Designing a minibinder against a DUF190 domain

The site on this target, a DUF190 domain-containing protein from Rhodanobacteraceae, poses a problem of mixed chemistry. Its strands expose nonpolar side chains among threonines and arginines, and the adjoining loops add both aromatic rings and charges. A binder must cover the oily parts while compensating any polar group it takes out of water. Every structure and binding outcome here is computed, and none is measured.

Target sequence: MEGFRILFFTQEDRKIHGDTVGQWILQKARELGAEGGTLTVDGAGFGHGGKMHSASFFEMADRPVTVSVVTDEATCNALMAAMAAENVDVFYARSEVEYGRLDGGGNEKVSAEKSR

Starting binder sequence: MIEFRFKPKNADEMASEFFQASYQALEALEGKSEEERERLSDEFYDKLLDALEEAFRTGKPVTLRMNV

A model of the two together, with the target as the first chain:
């Protein structure tokens, strides 16, 4: 299947309508029919400086949050429109992707529908 | 003072730099009052995302400095 991967960047303490922005985005994507999404608050990782960190280190601060969503174009457009309607001001990076599932037979499709 | 240099090549590097810089900044704010941490972190996050966007859009390194 072809679609988009969208990565949203926000903060743990940023809120909309009583929810964190990250939780709101994830729930909205699910309601709109996205196949999956991931909210990351406490990742282990490294970057340009090579320094590693652990989420258990920062119990007391407004932690960085990303939300990753993979979906088809129609659902991506619906999500972006919903965020714009609520004036959600969140940085994002979007890429085109091919996605799917492998079943026990090695083909792309138990859950895939070729129509629309 | 802390200095960050960004040159992300894709969204995944952007996320990695976002997390790494954020946690470094939050660590540097340890010991400040809750009000001061909130204000400084908000300022930092705004500048961080601007710097990451600029570095990615231009393909050139961007330096961000945080006074603590």

The 68-residue binder meets the site with two helices. Helix 1 runs past target R5, F9, T66 and P64 toward F57, while helix 2 lies against target Q11, D62 and F91. Each design is made from the running best, initially this starting binder, and compared with it. Edits always refer to the binder.

1. Carrying F19S, the binder is predicted to bind far more weakly than the running best. In helix 1, the F19 ring rests against target T40, P64 and T66. With serine there, the complex cannot be modelled reliably. A small polar side chain presumably leaves uncovered the threonine methyl groups and proline ring that phenylalanine shields from water.

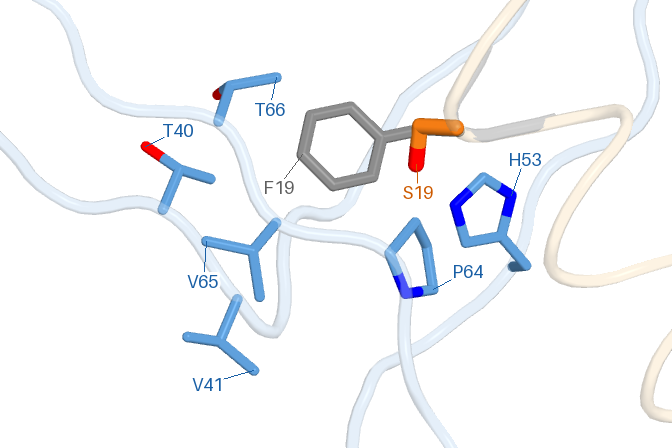
F19S, laid onto the earlier pose near target T40, P64 and T66, with the old side chain gray, the new one orange and target residues blue. In every panel, a dashed line is a polar contact in that particular model; the text follows the consensus of the predictions, so the two can differ.

2. F18N leaves the binder much weaker in the prediction. F18, also in helix 1, spans target F9, P64 and T66, and the asparagine variant has no dependable bound position. An amide gives up water to enter such a patch and probably finds little in return.

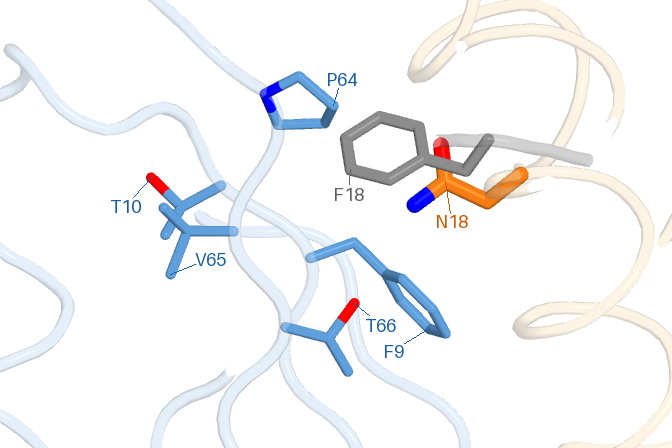
F18N near target F9, P64 and T66.

3. For Q20Y, the computed binding outlook is strongly negative. Q20 in helix 1 only grazes target F46, and with tyrosine the binder's placement becomes uncertain. So faint a contact does not explain the loss, though a bulky ring might crowd the neighboring target loop.

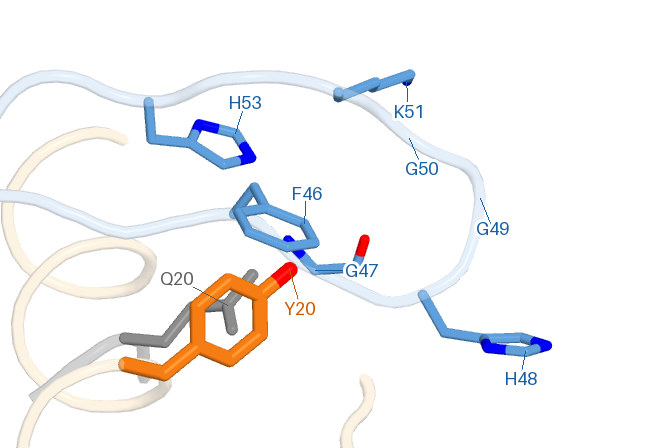
Q20Y beside target F46, G47 and H48.

4. Consider A11L, which is predicted to improve binding. Alanine at this helix 1 position hardly reaches target L7, F9 and A93, whereas leucine lies against target R5, L7, A93, R94 and S95. The longer side chain appears to fill unused space, since even arginine offers a nonpolar stem to lean on. Elsewhere, binder M14 gains target A93 and binder L26 and S41 engage target D62, while binder A15 leaves target F9. This design becomes the running best.

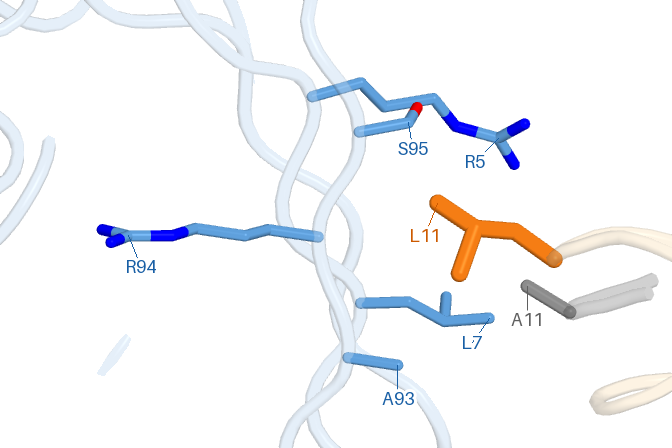
A11L among target R5, L7, A93, R94 and S95.

5. In the event of F18R, predicted affinity falls sharply. The ring's contacts with target F9, P64 and T66 give way to a complex with no trustworthy arrangement. Arginine has the length that asparagine lacks, yet fares badly too, which suggests that this patch needs a nonpolar group as well as reach.

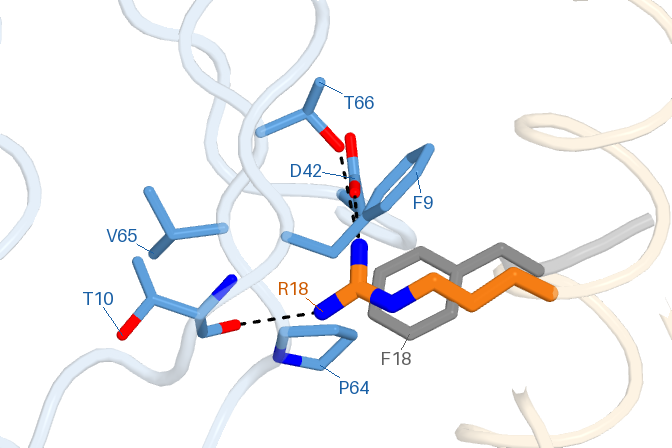
F18R near target F9, P64 and T66.

6. If L26N, Y45V and E53L are applied together, binding is expected to go down. In helix 1, position 26 trades target M60 and D62 for F57 and F58. In helix 2, V45 keeps target Q11 but loses the tyrosine's contact with target P64 and its hydrogen bond to the target D62 backbone. L53 touches target F91, as the glutamate does. The shortened side chain at 45 is a plausible cause, but the three edits cannot be separated.

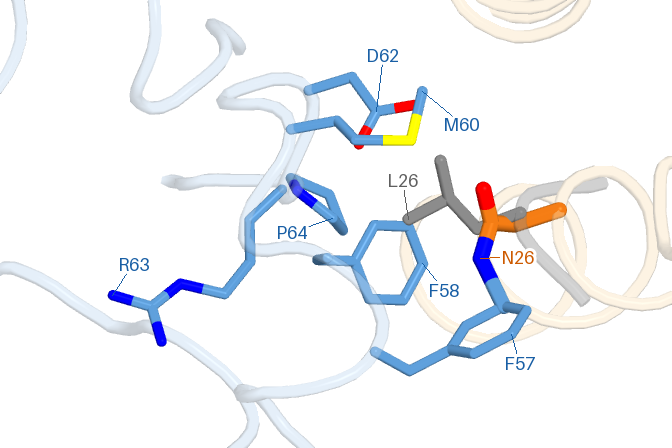
L26N near target F57, F58, M60 and D62.

7. Carrying E38K, the binder is modelled as stronger than the running best. Neither residue at this helix 2 position keeps a lasting contact with the target. Binder E27 gains a hydrogen bond to target H53, while binder L26 and S41 let go of target D62. Reversing the charge may suit the site's acidic residues at a distance, but the contacts offer no direct explanation. E38K joins A11L in the running best.

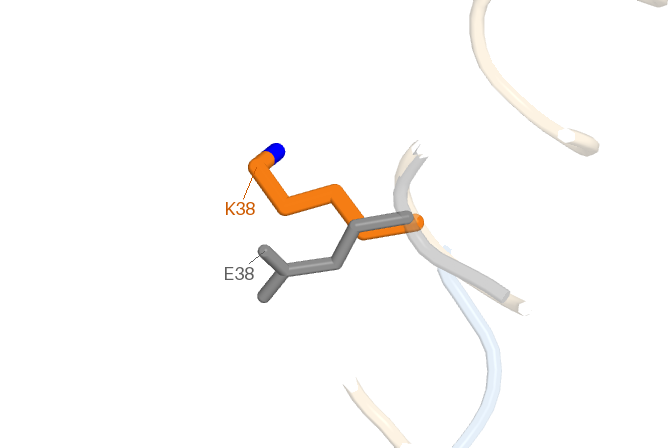
E38K, with no target residue close enough to be drawn.

8. F19S, Q24E and E27I, all in helix 1, leave the binder far weaker by prediction. S19 hydrogen-bonds to target D42 in place of the ring's broad contact with target T40, V41, P64, V65 and T66. E24 newly reaches target G47 and hydrogen-bonds to target H48, while I27 touches target H53 and F58 but loses the glutamate's hydrogen bond. Binder Y23 and Y45 also lose their bonds to the target V41 and D62 backbones. F19S is harmful alone, so it may suffice to explain the result.

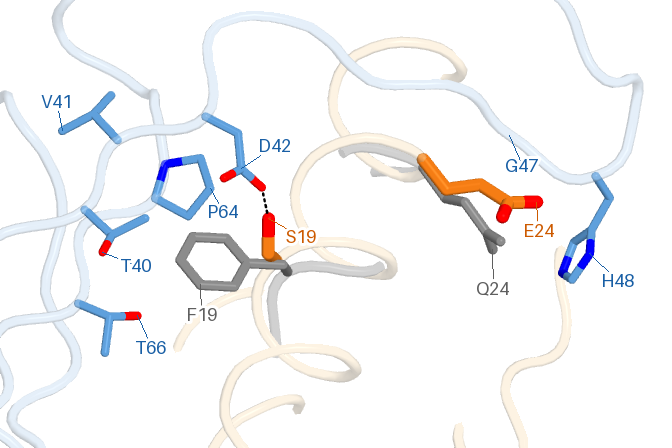
F19S and Q24E near target T40, D42, H48, P64 and T66.

9. For F19S, Q24E and F56L together, the predicted outlook is markedly unfavorable. S19 again bonds to target D42, while positions 24 and 56, the latter in helix 2, make no persistent target contact before or after. Binder F18 loses target T66, and binder Y23 shifts its backbone hydrogen bond from target V41 to D42. Removing one ring seems to unsettle its neighbors.

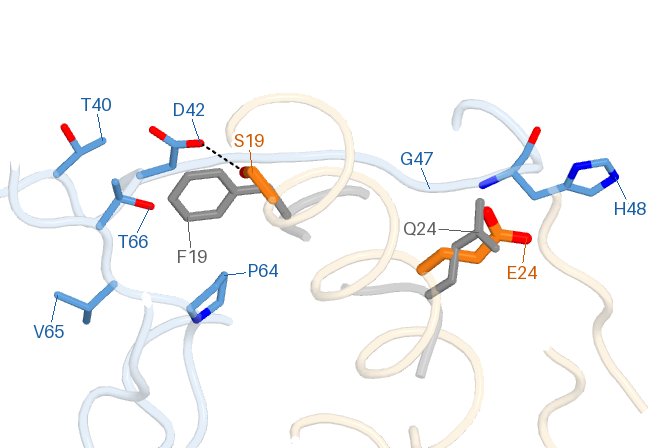
F19S and Q24E near target T40, D42, G47, H48 and P64.

10. Consider D12R, S41T and Y45H, which together are computed to worsen binding greatly. No reliable complex emerges. D12 in helix 1 forms a salt bridge with target R5, so arginine would replace attraction with repulsion. In helix 2, S41 only brushes target D62, but histidine at 45 may be too short to reproduce the tyrosine's bond to that residue's backbone. The share of each edit is unknown.

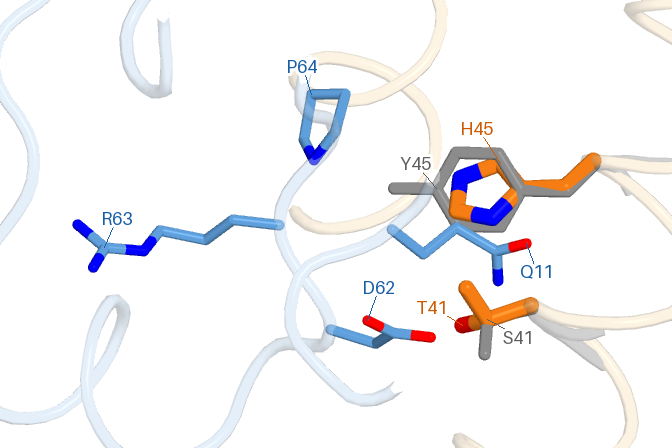
Y45H and S41T, laid onto the earlier pose near target Q11, D62, R63 and P64.

11. With M14S, F19I and L26I in helix 1, affinity is expected to decrease steeply. M14 covers target F9, F91 and A93, of which serine retains only F9. I19 touches target D42 and abandons the patch around target T40, P64 and T66. I26 keeps the leucine's contacts with target F57 and A61. Lost coverage at 14 and 19 is the likely cause, and a branched aliphatic side chain seems a poor stand-in for the flat ring.

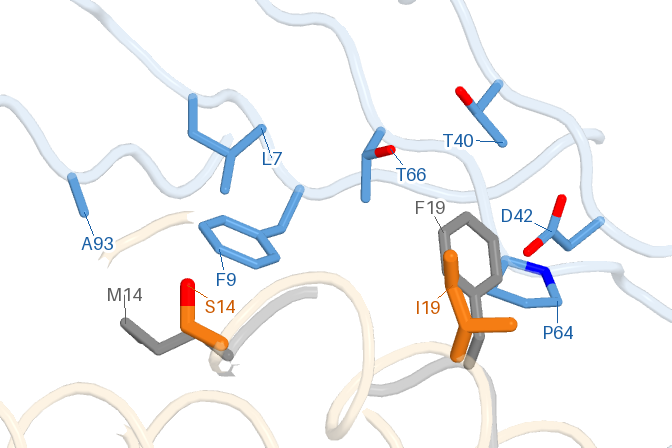
F19I and M14S near target F9, T40, D42, P64, T66 and A93.

12. If M14L, E34P and P61L are applied, predicted binding goes up. L14 retains target F9 and F91 but gives up A93, which binder F56 now reaches. Position 34 in helix 2 and position 61 in a loop stay clear of the target, and binder E27 and E30 lose contact with target H53 and F57, respectively. Leucine, less flexible than methionine, may cost less to immobilize, or the distant edits may steady the fold. No edit can be credited alone, and all three pass into the running best.

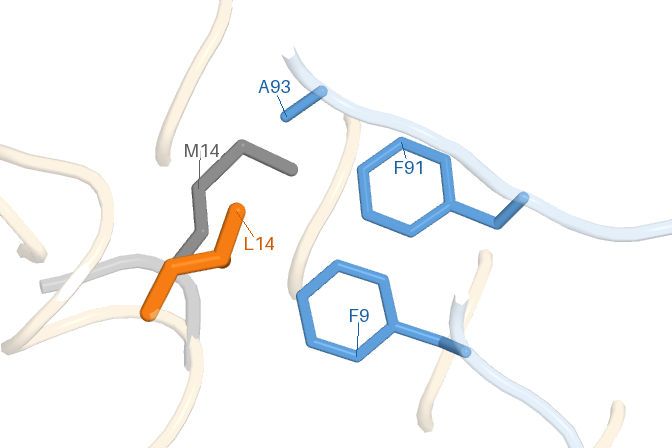
M14L beside target F9, F91 and A93.

13. Carrying L11Q, D12E and F19M, the binder is predicted to be far weaker than the running best. Q11 hydrogen-bonds to target R5, S95 and the A93 backbone, E12 preserves the salt bridge with target R5, and M19 touches all of the ring's partners as well as target D42. The contacts alone therefore do not explain the drop. The new hydrogen bonds may merely replace bonds to water, and a flexible methionine may cover the patch less well than a ring.

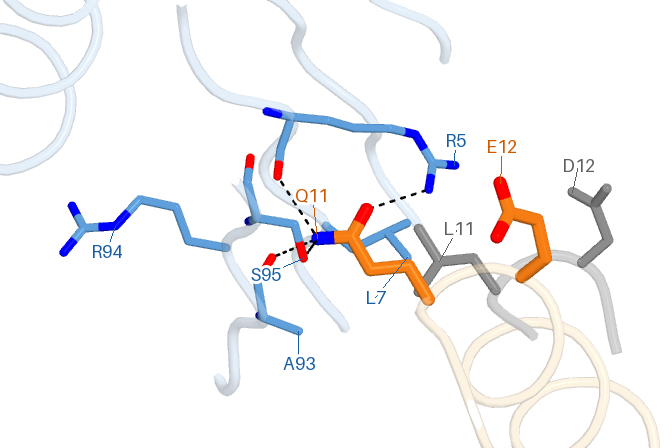
L11Q and D12E near target R5, L7, A93 and S95.

14. Y45N leaves the binder much weaker in the model. Asparagine still touches target Q11 but loses both target P64 and the hydrogen bond to the target D62 backbone. Binder L49 also leaves target F9. As with valine, the side chain appears too short to do the tyrosine's work.

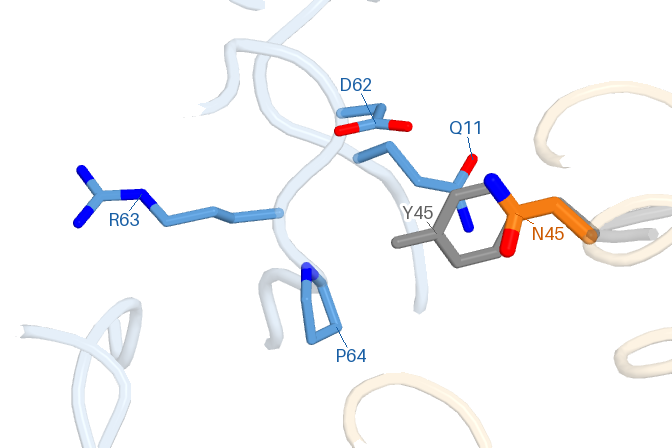
Y45N near target Q11, D62 and P64.

15. For S16T, the computed binding outlook is neutral. S16 in helix 1 just skims target F46, and threonine makes no consistent contact, so the added methyl group probably has little to gain or disturb. Binder L49 loses target F9 here too, suggesting that this loss alone matters little. The running best keeps serine.

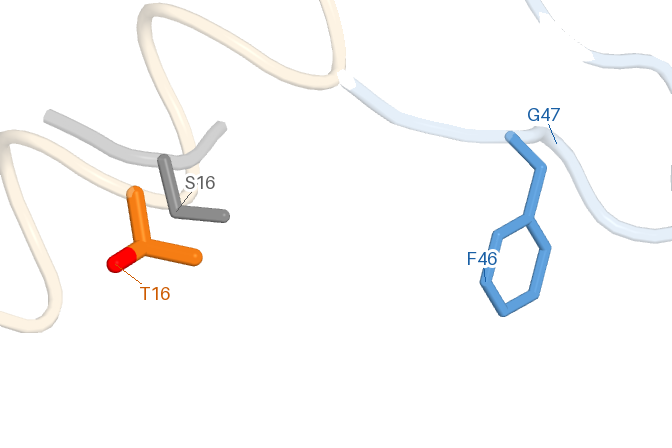
S16T near target F46 and G47.

16. Consider F19S on its own in the current running best, where it is predicted to worsen binding severely. Serine exchanges target T40, V41, P64 and T66 for a hydrogen bond to target D42, and the binder shifts on the site. Binder F18 loses target T66, and binder Y23 loses its bond to the target V41 backbone. The ring apparently positions the helix in a way that one polar contact cannot.

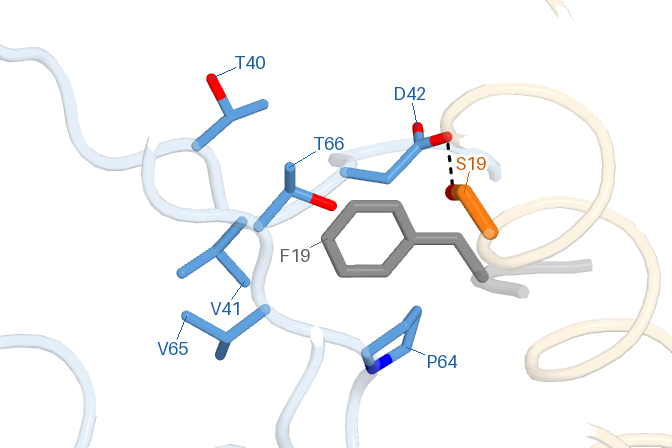
F19S near target T40, V41, D42, P64 and T66.

17. In the event of E17V, modelled affinity drops heavily. Neither side chain at this helix 1 position holds a contact with the target, and the small rearrangements elsewhere do not account for the result. Valine, branched next to the backbone, favors helices less than glutamate does, so the cost may lie within the binder.

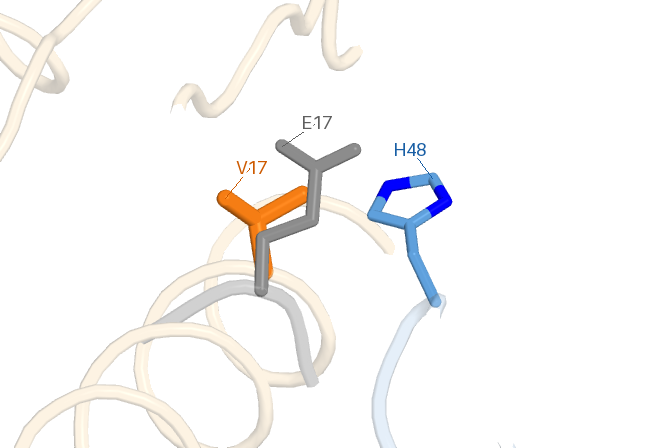
E17V near target H48.

18. If Y45F is applied, binding is predicted to go down. The edit removes only a hydroxyl group, yet the ring loses the hydrogen bond to the target D62 backbone, leaves target P64, and settles against target T10, Q11 and R14. The penalty is milder than with asparagine, suggesting that the ring supplies useful surface and the hydroxyl holds it in place.

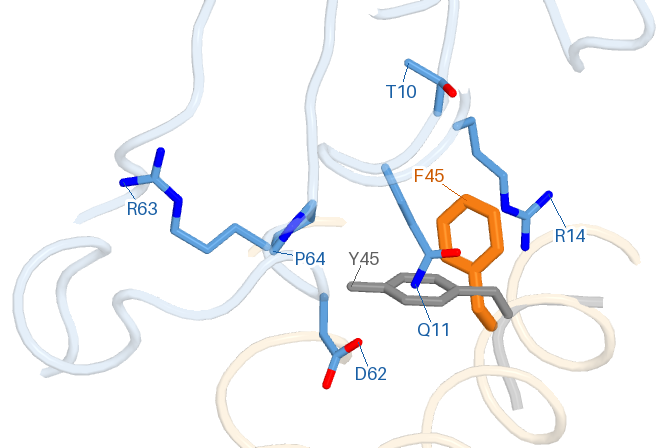
Y45F among target T10, Q11, R14, D62 and P64.

19. Carrying S22L, the binder is expected to bind far more weakly than the running best. Both side chains touch target P64 from helix 1, so the extra bulk wins no new partner. Binder Y45, meanwhile, moves its backbone hydrogen bond from target D62 to T10. Leucine probably crowds a tight space and displaces the tyrosine.

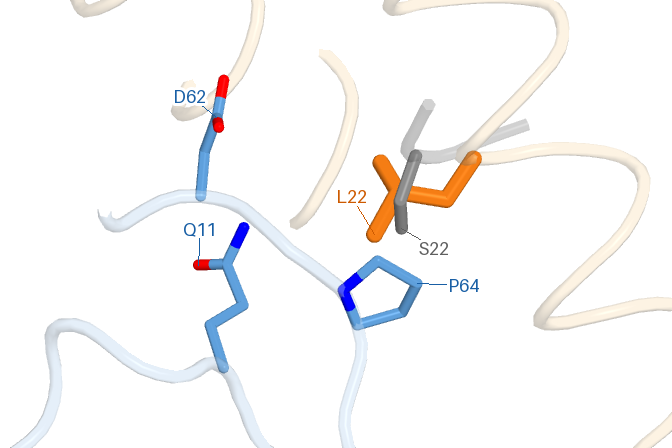
S22L near target Q11, D62 and P64.

The best design overall is design 12, which carries A11L, M14L, E34P, E38K and P61L. It is predicted to bind far better than the starting binder, and its interface is modelled with confidence.

Final binder sequence: MIEFRFKPKNLDELASEFFQASYQALEALEGKSPEERKRLSDEFYDKLLDALEEAFRTGKLVTLRMNV

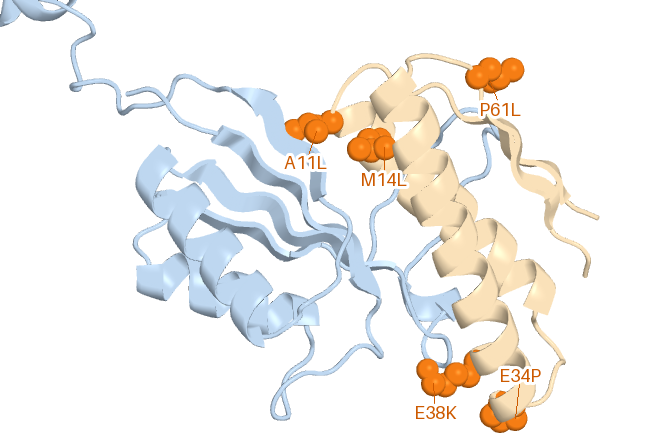
The final complex, with the target pale blue, the binder pale orange and the side chains that differ from the start as orange spheres.

The predictions favor a nonpolar center on helix 1, with phenylalanines at binder positions 18 and 19 covering target F9, T40, P64 and T66. Beside them, position 22 does better small, and Y23 hydrogen-bonds to the target V41 backbone. Leucine is favored at 11, against target R5 and A93 through S95. The best design also places L14 against target F9 and F91 and pairs D12 with target R5, although neither choice is tested alone.

On helix 2, the predictions favor tyrosine at 45, with its ring against target Q11 and P64 and a hydrogen bond to the target D62 backbone. Binder L49 and F56 extend the nonpolar surface over target F9, F91 and A93, and lysine is preferred to glutamate at 38 for reasons that remain unclear. The changes to avoid are polar replacements for the central rings, a shorter or hydroxyl-free side chain at 45, tyrosine at 20, leucine at 22 and valine at 17. On this target, new hydrogen bonds are not predicted to make up for the loss of well-fitted nonpolar contact.